Side-chain substitutions in a minibinder against an ESAT-6-like protein

The target, an ESAT-6-like protein from Nocardioidaceae: MSDNSLIVKEASIDDLETTLRTAAEDLRTFFTDLMDEVDRITAGWSAETGSKQAADRAARRMIDASGRAASVLETMATAVHNYGEEAHDIEVKNVAIVG

The starting design, an 83-residue minibinder: MIEELEKIIKLYKKVRQALKDAKQIAKDVQAELEKKAKKAGQEKLFKPLNDIFDEPIDDISDEIDIAKELVDAEKAPLERVKS

Folding the sequences together gives this model.
Amino acid sequence: MSDNSLIVKEASIDDLETTLRTAAEDLRTFFTDLMDEVDRITAGWSAETGSKQAADRAARRMIDASGRAASVLETMATAVHNYGEEAHDIEVKNVAIVG
Amino acid sequence: MIEELEKIIKLYKKVRQALKDAKQIAKDVQAELEKKAKKAGQEKLFKPLNDIFDEPIDDISDEIDIAKELVDAEKAPLERVKS
């Protein structure tokens, strides 16, 4: 009813690019906040314990994975931008320009 | 401590969900671009671009799998304590 498609349905090409860049920014902000929260939870843990070292390692891997995902979304946004420029150039060819 | 580990597991589950949401956004954008290309008669121009999206979407899926692995790794100590 509302749709099984996301809010990008019927969005302009510029809106699609913005959606991807916003998603990348949101991921980066979320993971920065996540790192701060993990640090708070483990602040009282002894640095000598395996649990602290494992938590630090897992958080690092998670941040790396999230950073790669955000970079992928930015690459996709650039690809959308380039396609939109090409489509616009075709449209300009079909429309008389008075300037 | 068990309570602290449970909080960390919840955070990692939120990360995995955020990555799943990002993947869905990427897939929806890809589908909408394909739809727009068909309406504009640009399917042949779009197809190479569409293929470029497949690899990035798979890359996000790999990061989702990494997040799941990390959630499962944090659960193992909890399960040992509770067994």

The site is a long, mostly helical and largely hydrophobic surface, along which the binder lays two helices. Binder helix 1 runs from target Trp45, in a loop, past target Ile41, Leu34 and Phe30 to Leu16. Binder helix 2 returns along target Tyr83, Met76, Val72 and Met62, forming salt bridges with target Arg68 and Arg61.

All structures and binding effects here are inferred by computation rather than observed. Each trial makes one substitution in the parent, meaning the best design so far, and is compared with it.

Trial 1 makes Phe53Leu in binder helix 2, where the phenylalanine rests against target Met76 and Val80. Predicted binding is essentially unchanged. The leucine keeps Met76 but no longer reaches Val80, and binder Ile57 comes into contact with target Met76. The aromatic ring appears dispensable, although this replacement offers no advantage, and the starting design remains the parent.

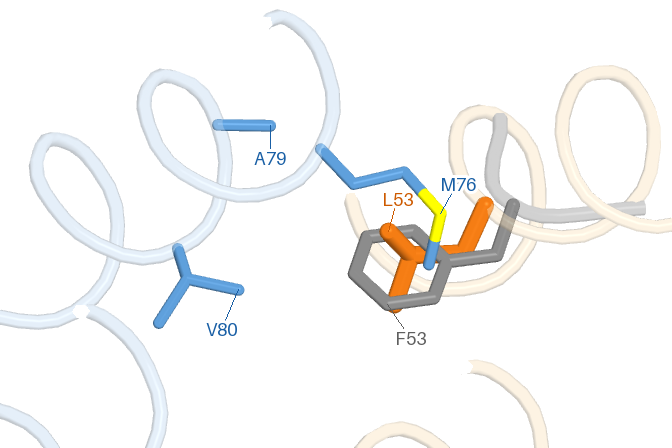
Binder Phe53Leu beside target Met76, Ala79 and Val80, with the old side chain in gray, the new one in orange and target residues in blue. Only one of the repeated predictions is pictured each time, with dashes for its possible hydrogen bonds; the text follows the consensus of the predictions, so the two can differ.

Trial 2 tests Glu4Trp near the start of helix 1. The glutamate lies against target Ile41 and Trp45 and hydrogen-bonds to the latter. Predicted binding is reduced, and the substitution is dropped. The new tryptophan still meets target Trp45, but the hydrogen bond and the Ile41 contact are gone. A large aromatic surface seems a poor exchange for a well-placed polar partner.

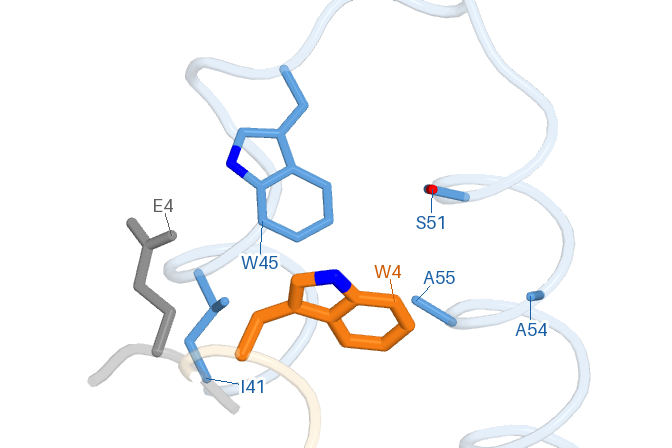
Binder Glu4Trp with target Ile41, Trp45, Ser51, Ala54 and Ala55.

In trial 3, Pro77Glu replaces a proline late in helix 2 that has no consistent contact with the target. Predicted binding is improved. The glutamate only grazes target Ser51, while farther away binder Ile57 settles against target Met76. That second contact also appears in trial 1 without benefit, so the contacts explain little. Proline lacks the backbone hydrogen-bond donor that helices use, and replacing it may steady this end of the binder. Pro77Glu is carried forward.

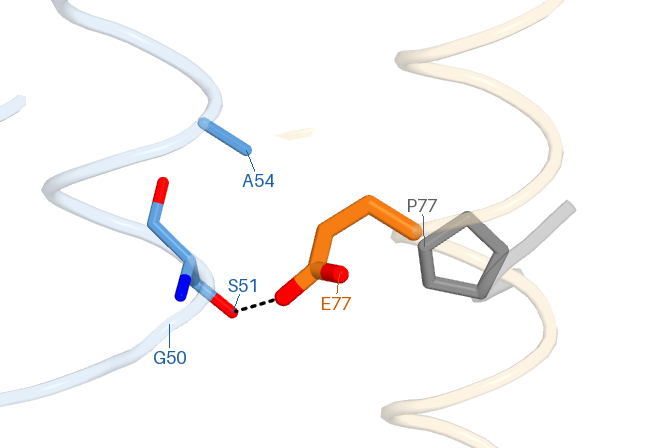
Binder Pro77Glu near target Gly50, Ser51 and Ala54.

Trial 4 makes Phe53Ile, again replacing the ring that covers target Met76 and Val80. This substitution improves predicted binding and joins Pro77Glu in the parent. The isoleucine retains only Met76, which binder Val29 now also reaches, while binder Ala26 eases away from it. Leucine kept the same partner without a gain, so smaller size alone is an unlikely explanation. The branching of isoleucine may fit better around the methionine, though the two were tested in different parents.

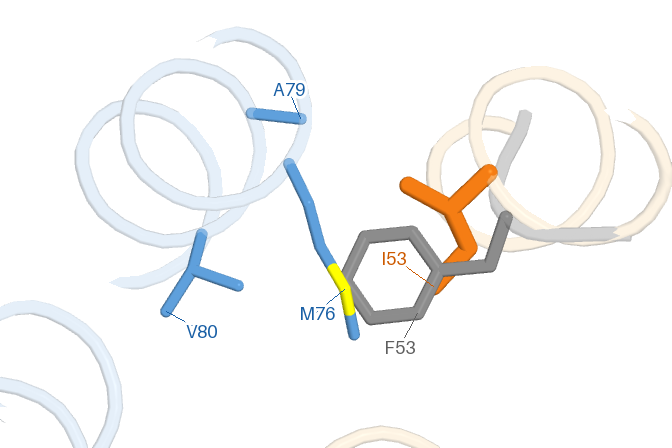
Binder Phe53Ile with target Met76, Ala79 and Val80.

Trial 5 introduces Leu70Glu in helix 2, where the leucine sits among target Ala58, Arg61 and Met62. The result is reduced predicted binding, so the parent stands. The glutamate forms a salt bridge with target Arg61 but gives up the leucine's packing, and binder Leu49, Pro56 and Ile57 lose contacts along the same helix. The charge pair apparently cannot make up for the lost nonpolar cover.

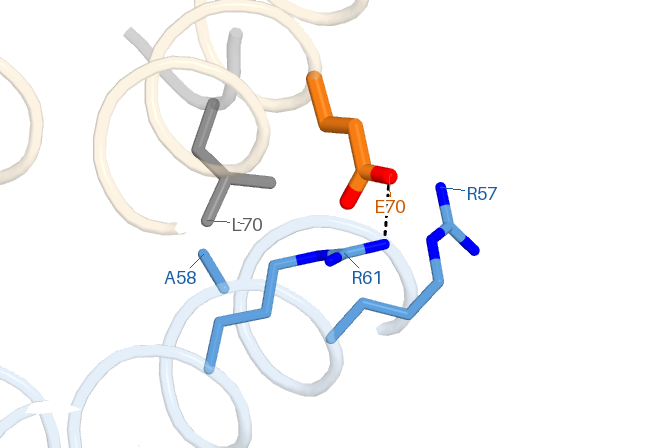
Binder Leu70Glu with target Arg57, Ala58 and Arg61, the old binder superimposed on the new pose.

Trial 6 is Ile60Leu, at a position midway along helix 2 that contacts target Val72. Predicted binding stays about the same. The leucine holds Val72 and also reaches target Ala69, which suggests that either aliphatic shape serves and that an added contact need not bring an advantage. The parent keeps its isoleucine.

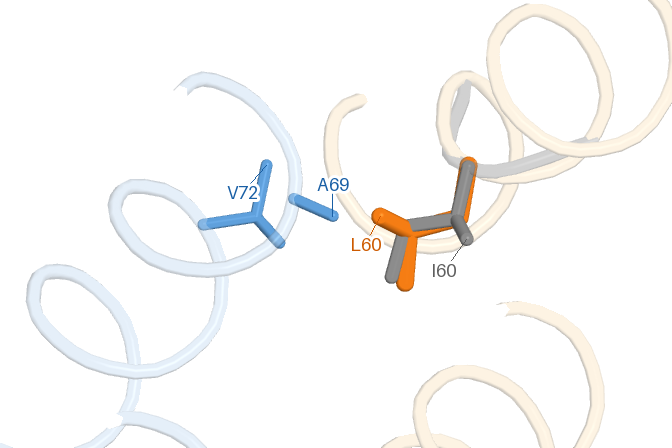
Binder Ile60Leu beside target Ala69 and Val72.

In trial 7, Ile57Trp replaces a helix 2 side chain that leans on target Met76. Predicted binding is effectively unchanged, and the substitution is not kept. The tryptophan spreads over target Ala69, Val72 and Leu73 instead. Elsewhere some contacts form, but binder Leu49 parts from target Ala79 and Tyr83, and binder Ile8 from target Trp45. The gains and losses plausibly cancel.

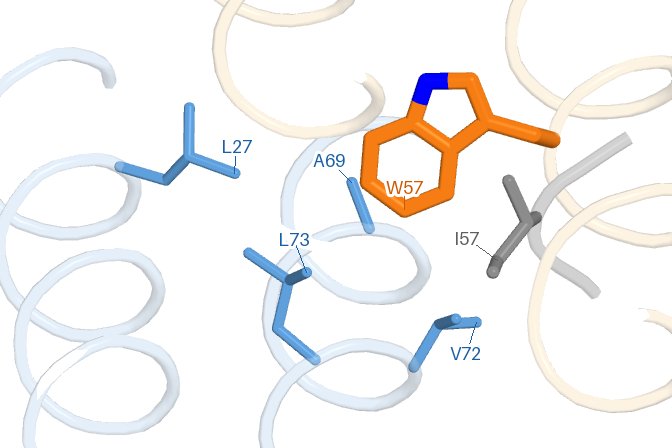
Binder Ile57Trp with target Leu27, Ala69, Val72 and Leu73, the old binder overlaid on the new pose.

Trial 8 makes Ala67Phe in helix 2, where the alanine's methyl group meets target Met62. Predicted binding is reduced. The binder shifts on the target, and the ring lies over target Ala54, Ala55 and Ala58. Target Met62 loses contact with both this position and binder Val15. The likely reason is that the helices approach too closely here to admit a ring without moving. Alanine stays.

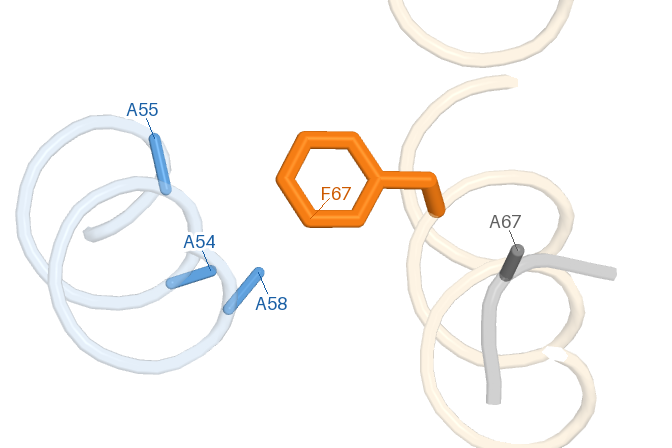
Binder Ala67Phe with target Ala54, Ala55 and Ala58, the old binder superimposed on the new pose.

Trial 9 tests Ala26Ser in helix 1, where the alanine lightly brushes target Leu20, Leu73 and Met76. The substitution reduces predicted binding and is set aside. The serine has the same faint contacts, yet the binder's placement changes and binder Leu45 loses target Tyr83 and Glu86. A hydroxyl may be costly among these nonpolar neighbors, and serine also favors a helix less than alanine does.

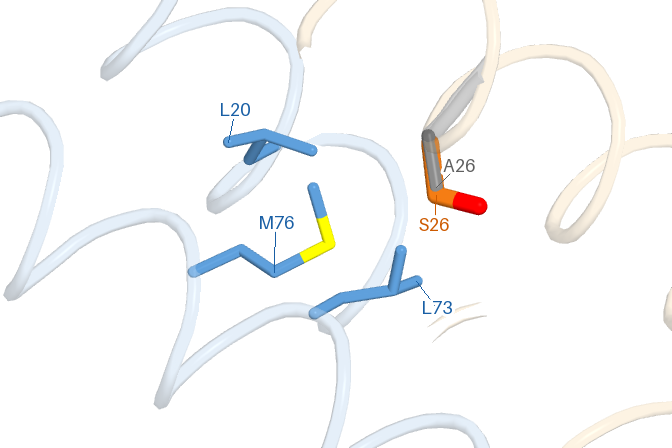
Binder Ala26Ser among target Leu20, Leu73 and Met76.

In trial 10, Val15Gly removes a helix 1 side chain that contacts target Leu34 and Met62. Predicted binding is improved, and Val15Gly enters the parent alongside Phe53Ile and Pro77Glu. The glycine only skims target Phe30, Phe31 and Leu34, but its neighbors gain: binder Tyr12 reaches target Leu34 and Met35, and binder Leu19 reaches target Leu27. Removing the valine may let this stretch settle closer, enough to outweigh glycine's usual cost to a helix.

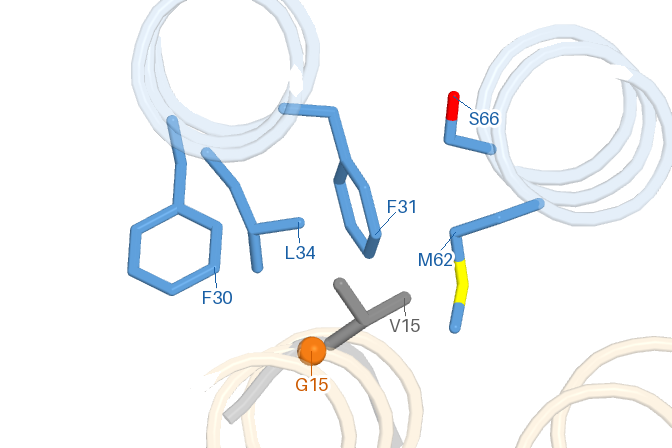
Binder Val15Gly with target Phe30, Phe31, Leu34, Met62 and Ser66.

Trial 11 makes Leu49Ile early in helix 2, where the leucine lies against target Ala79 and Tyr83. There is no appreciable change in predicted binding. The isoleucine keeps both partners, and binder Gln42 gains a hydrogen bond to target Tyr83, while binder Leu33 loses target Val80. This patch seems to accept either isomer, and leucine is retained.

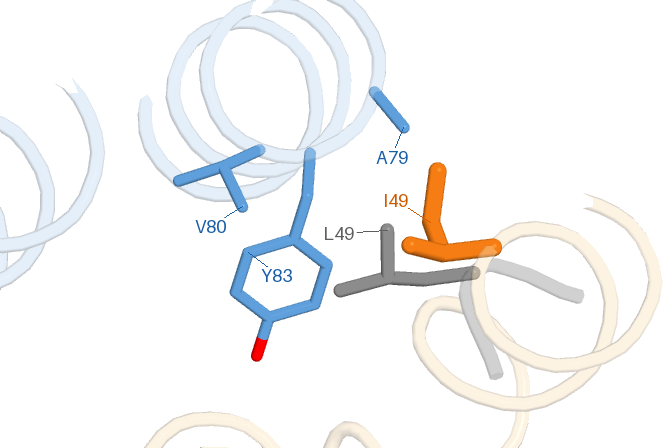
Binder Leu49Ile beside target Ala79, Val80 and Tyr83.

Trial 12 is Ile8Val, in helix 1, where the isoleucine contacts target Ile41 and Trp45. Predicted binding is about level with that of the parent, which is kept. The shorter valine makes only glancing contact with target Val38, Ile41 and Thr42. Binder Leu5 takes up target Trp45 and binder Leu11 meets target Val38, so neighboring residues may compensate.

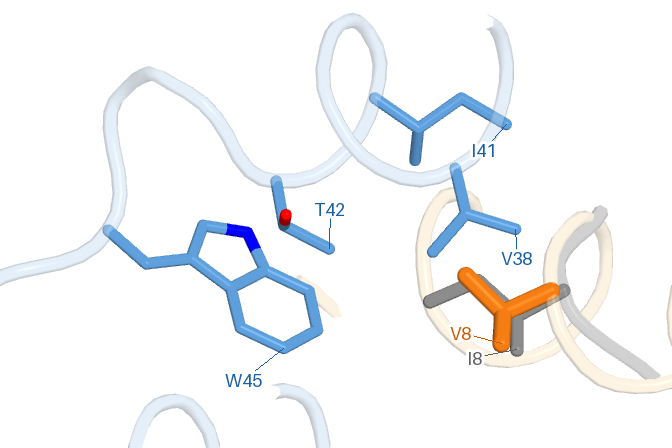
Binder Ile8Val with target Val38, Ile41, Thr42 and Trp45.

Trial 13 introduces Gln30Tyr at a helix 1 position just within reach of target Met76. Predicted binding is reduced, and the glutamine stays. The tyrosine engages Met76 no more fully. Some contacts appear elsewhere, while binder Leu33 loses target Val80 and binder Leu49 loses target Ala79. The ring may disturb nearby packing, but the contacts give no clear explanation.

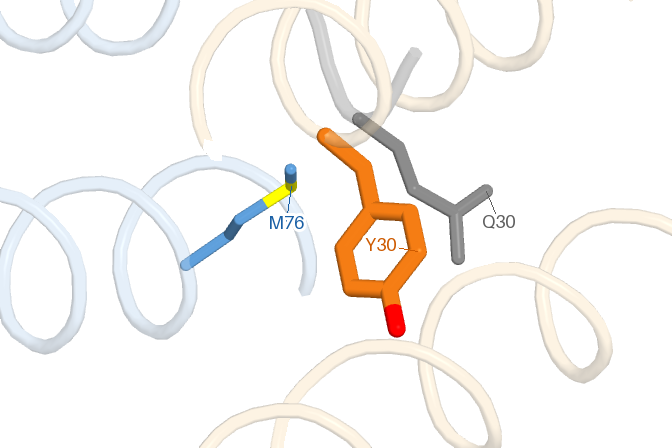
Binder Gln30Tyr near target Met76.

Trial 14 tests Leu70Val, at the leucine that covers target Ala58, Arg61 and Met62. This leaves predicted binding essentially unchanged, and the parent stands. The valine preserves the same partners. Set beside the glutamate of trial 5, it suggests that nonpolar character matters more here than exact side-chain length.

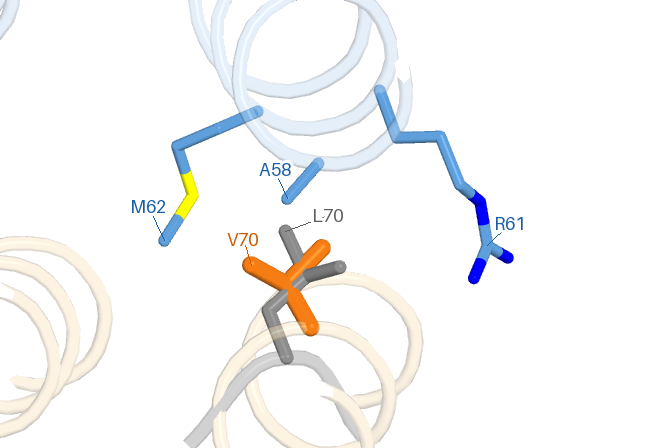
Binder Leu70Val with target Ala58, Arg61 and Met62.

In trial 15, Lys14Asn replaces a helix 1 lysine that has only marginal contact with target Phe30 in the parent. Predicted binding is much the same. The asparagine is just as peripheral, so neither the lysine's charge nor its length appears important to the interface. The substitution is not adopted.

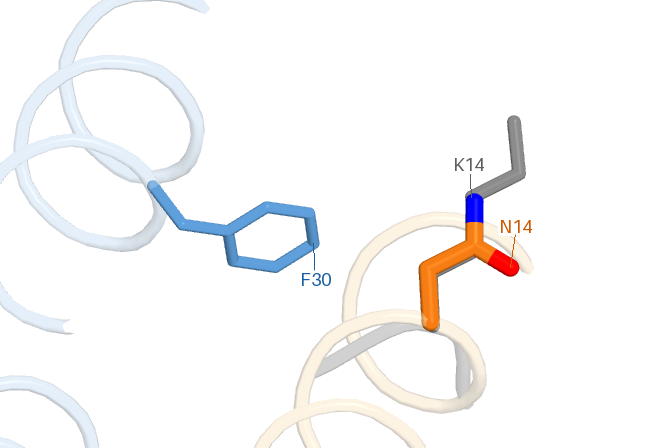
Binder Lys14Asn beside target Phe30.

Trial 16 makes Asp59Leu in helix 2, where the aspartate has no stable partner on the target. Predicted binding is unchanged to any useful degree, and the aspartate is kept. The leucine finds no partner either, so its hydrophobic surface presumably has nothing to bury itself against.

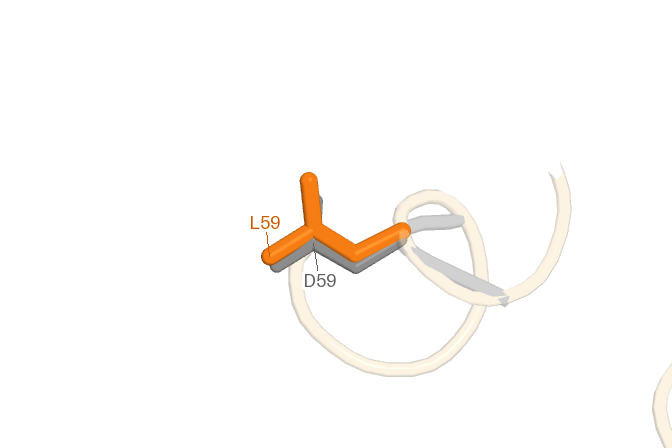
Binder Asp59Leu, with no target residue close enough to be drawn.

Trial 17 applies Glu4Trp to the current parent, whose glutamate still contacts target Ile41 and Trp45 and hydrogen-bonds to Trp45. Predicted binding is greatly reduced, and the substitution is discarded. The tryptophan touches both residues this time, but again lacks the hydrogen bond. Binder Lys7 also loses target Ile41, and binder Tyr12 loses target Leu34 and Met35. The missing hydrogen bond is a likely cause in both trials, and the larger penalty here may reflect disruption of the Tyr12 packing that came with Val15Gly.

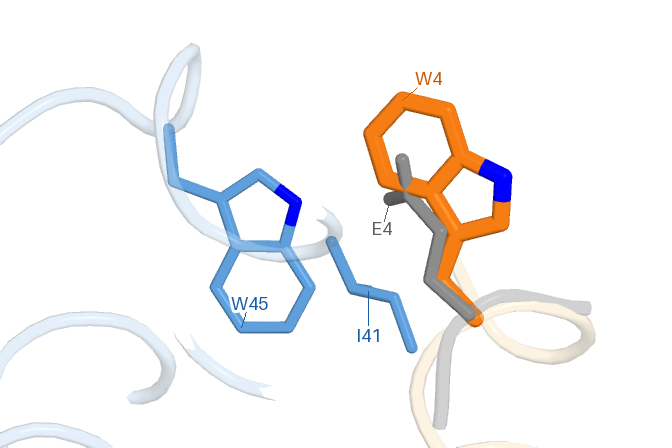
Binder Glu4Trp with target Ile41 and Trp45.

The best design of the series is Val15Gly + Phe53Ile + Pro77Glu: MIEELEKIIKLYKKGRQALKDAKQIAKDVQAELEKKAKKAGQEKLFKPLNDIIDEPIDDISDEIDIAKELVDAEKAELERVKS

Its predicted binding is greatly improved over that of the starting design, and its interface is modelled with confidence. In this model, binder Glu77 forms a hydrogen bond with target Ser51.

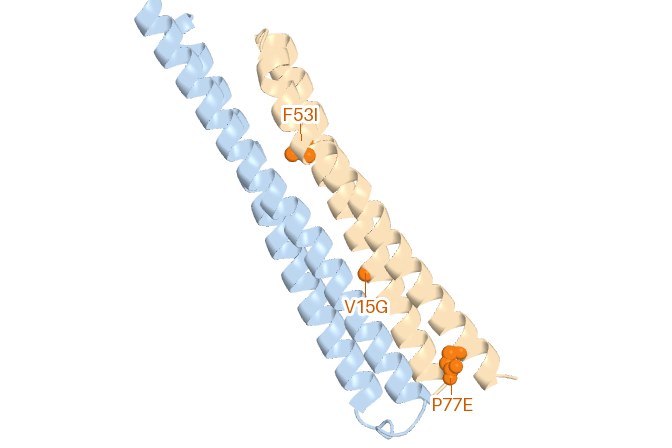
The whole final complex, with the target in pale blue, the binder in pale orange and the side chains that differ from the start as orange spheres.

Against this target, the predictions favor a long nonpolar face with polar partners at its margins. On helix 1, binder Ile8, Leu11, Tyr12, Leu19, Val29 and Leu33 cover the target from Trp45 to Leu16. On helix 2, binder Leu45, Phe46 and Leu49 gather around target Tyr83, binder Ile53 and Ile57 meet target Met76, binder Ile60 meets target Val72, and binder Leu70 covers target Met62. Binder Glu63 and Glu69 pair with target Arg68 and Arg61. Many of these roles, including those salt bridges, rest on modelled contacts alone and are untested by substitution.

Among the binder positions tested, the predictions favor glutamate at 4 for its hydrogen bond to target Trp45, isoleucine at 53, and glutamate over proline at 77. They favor small residues where the helices appear to run close: glycine at 15 and alanine at 26 and 67. Positions 8, 49, 60 and 70 accept a similar aliphatic side chain, while the substitutions at 14, 57 and 59 bring no predicted gain. The changes to avoid, by these predictions, are large aromatic rings at 4, 30 and 67, a hydroxyl at 26, and a charge in place of nonpolar packing at 70.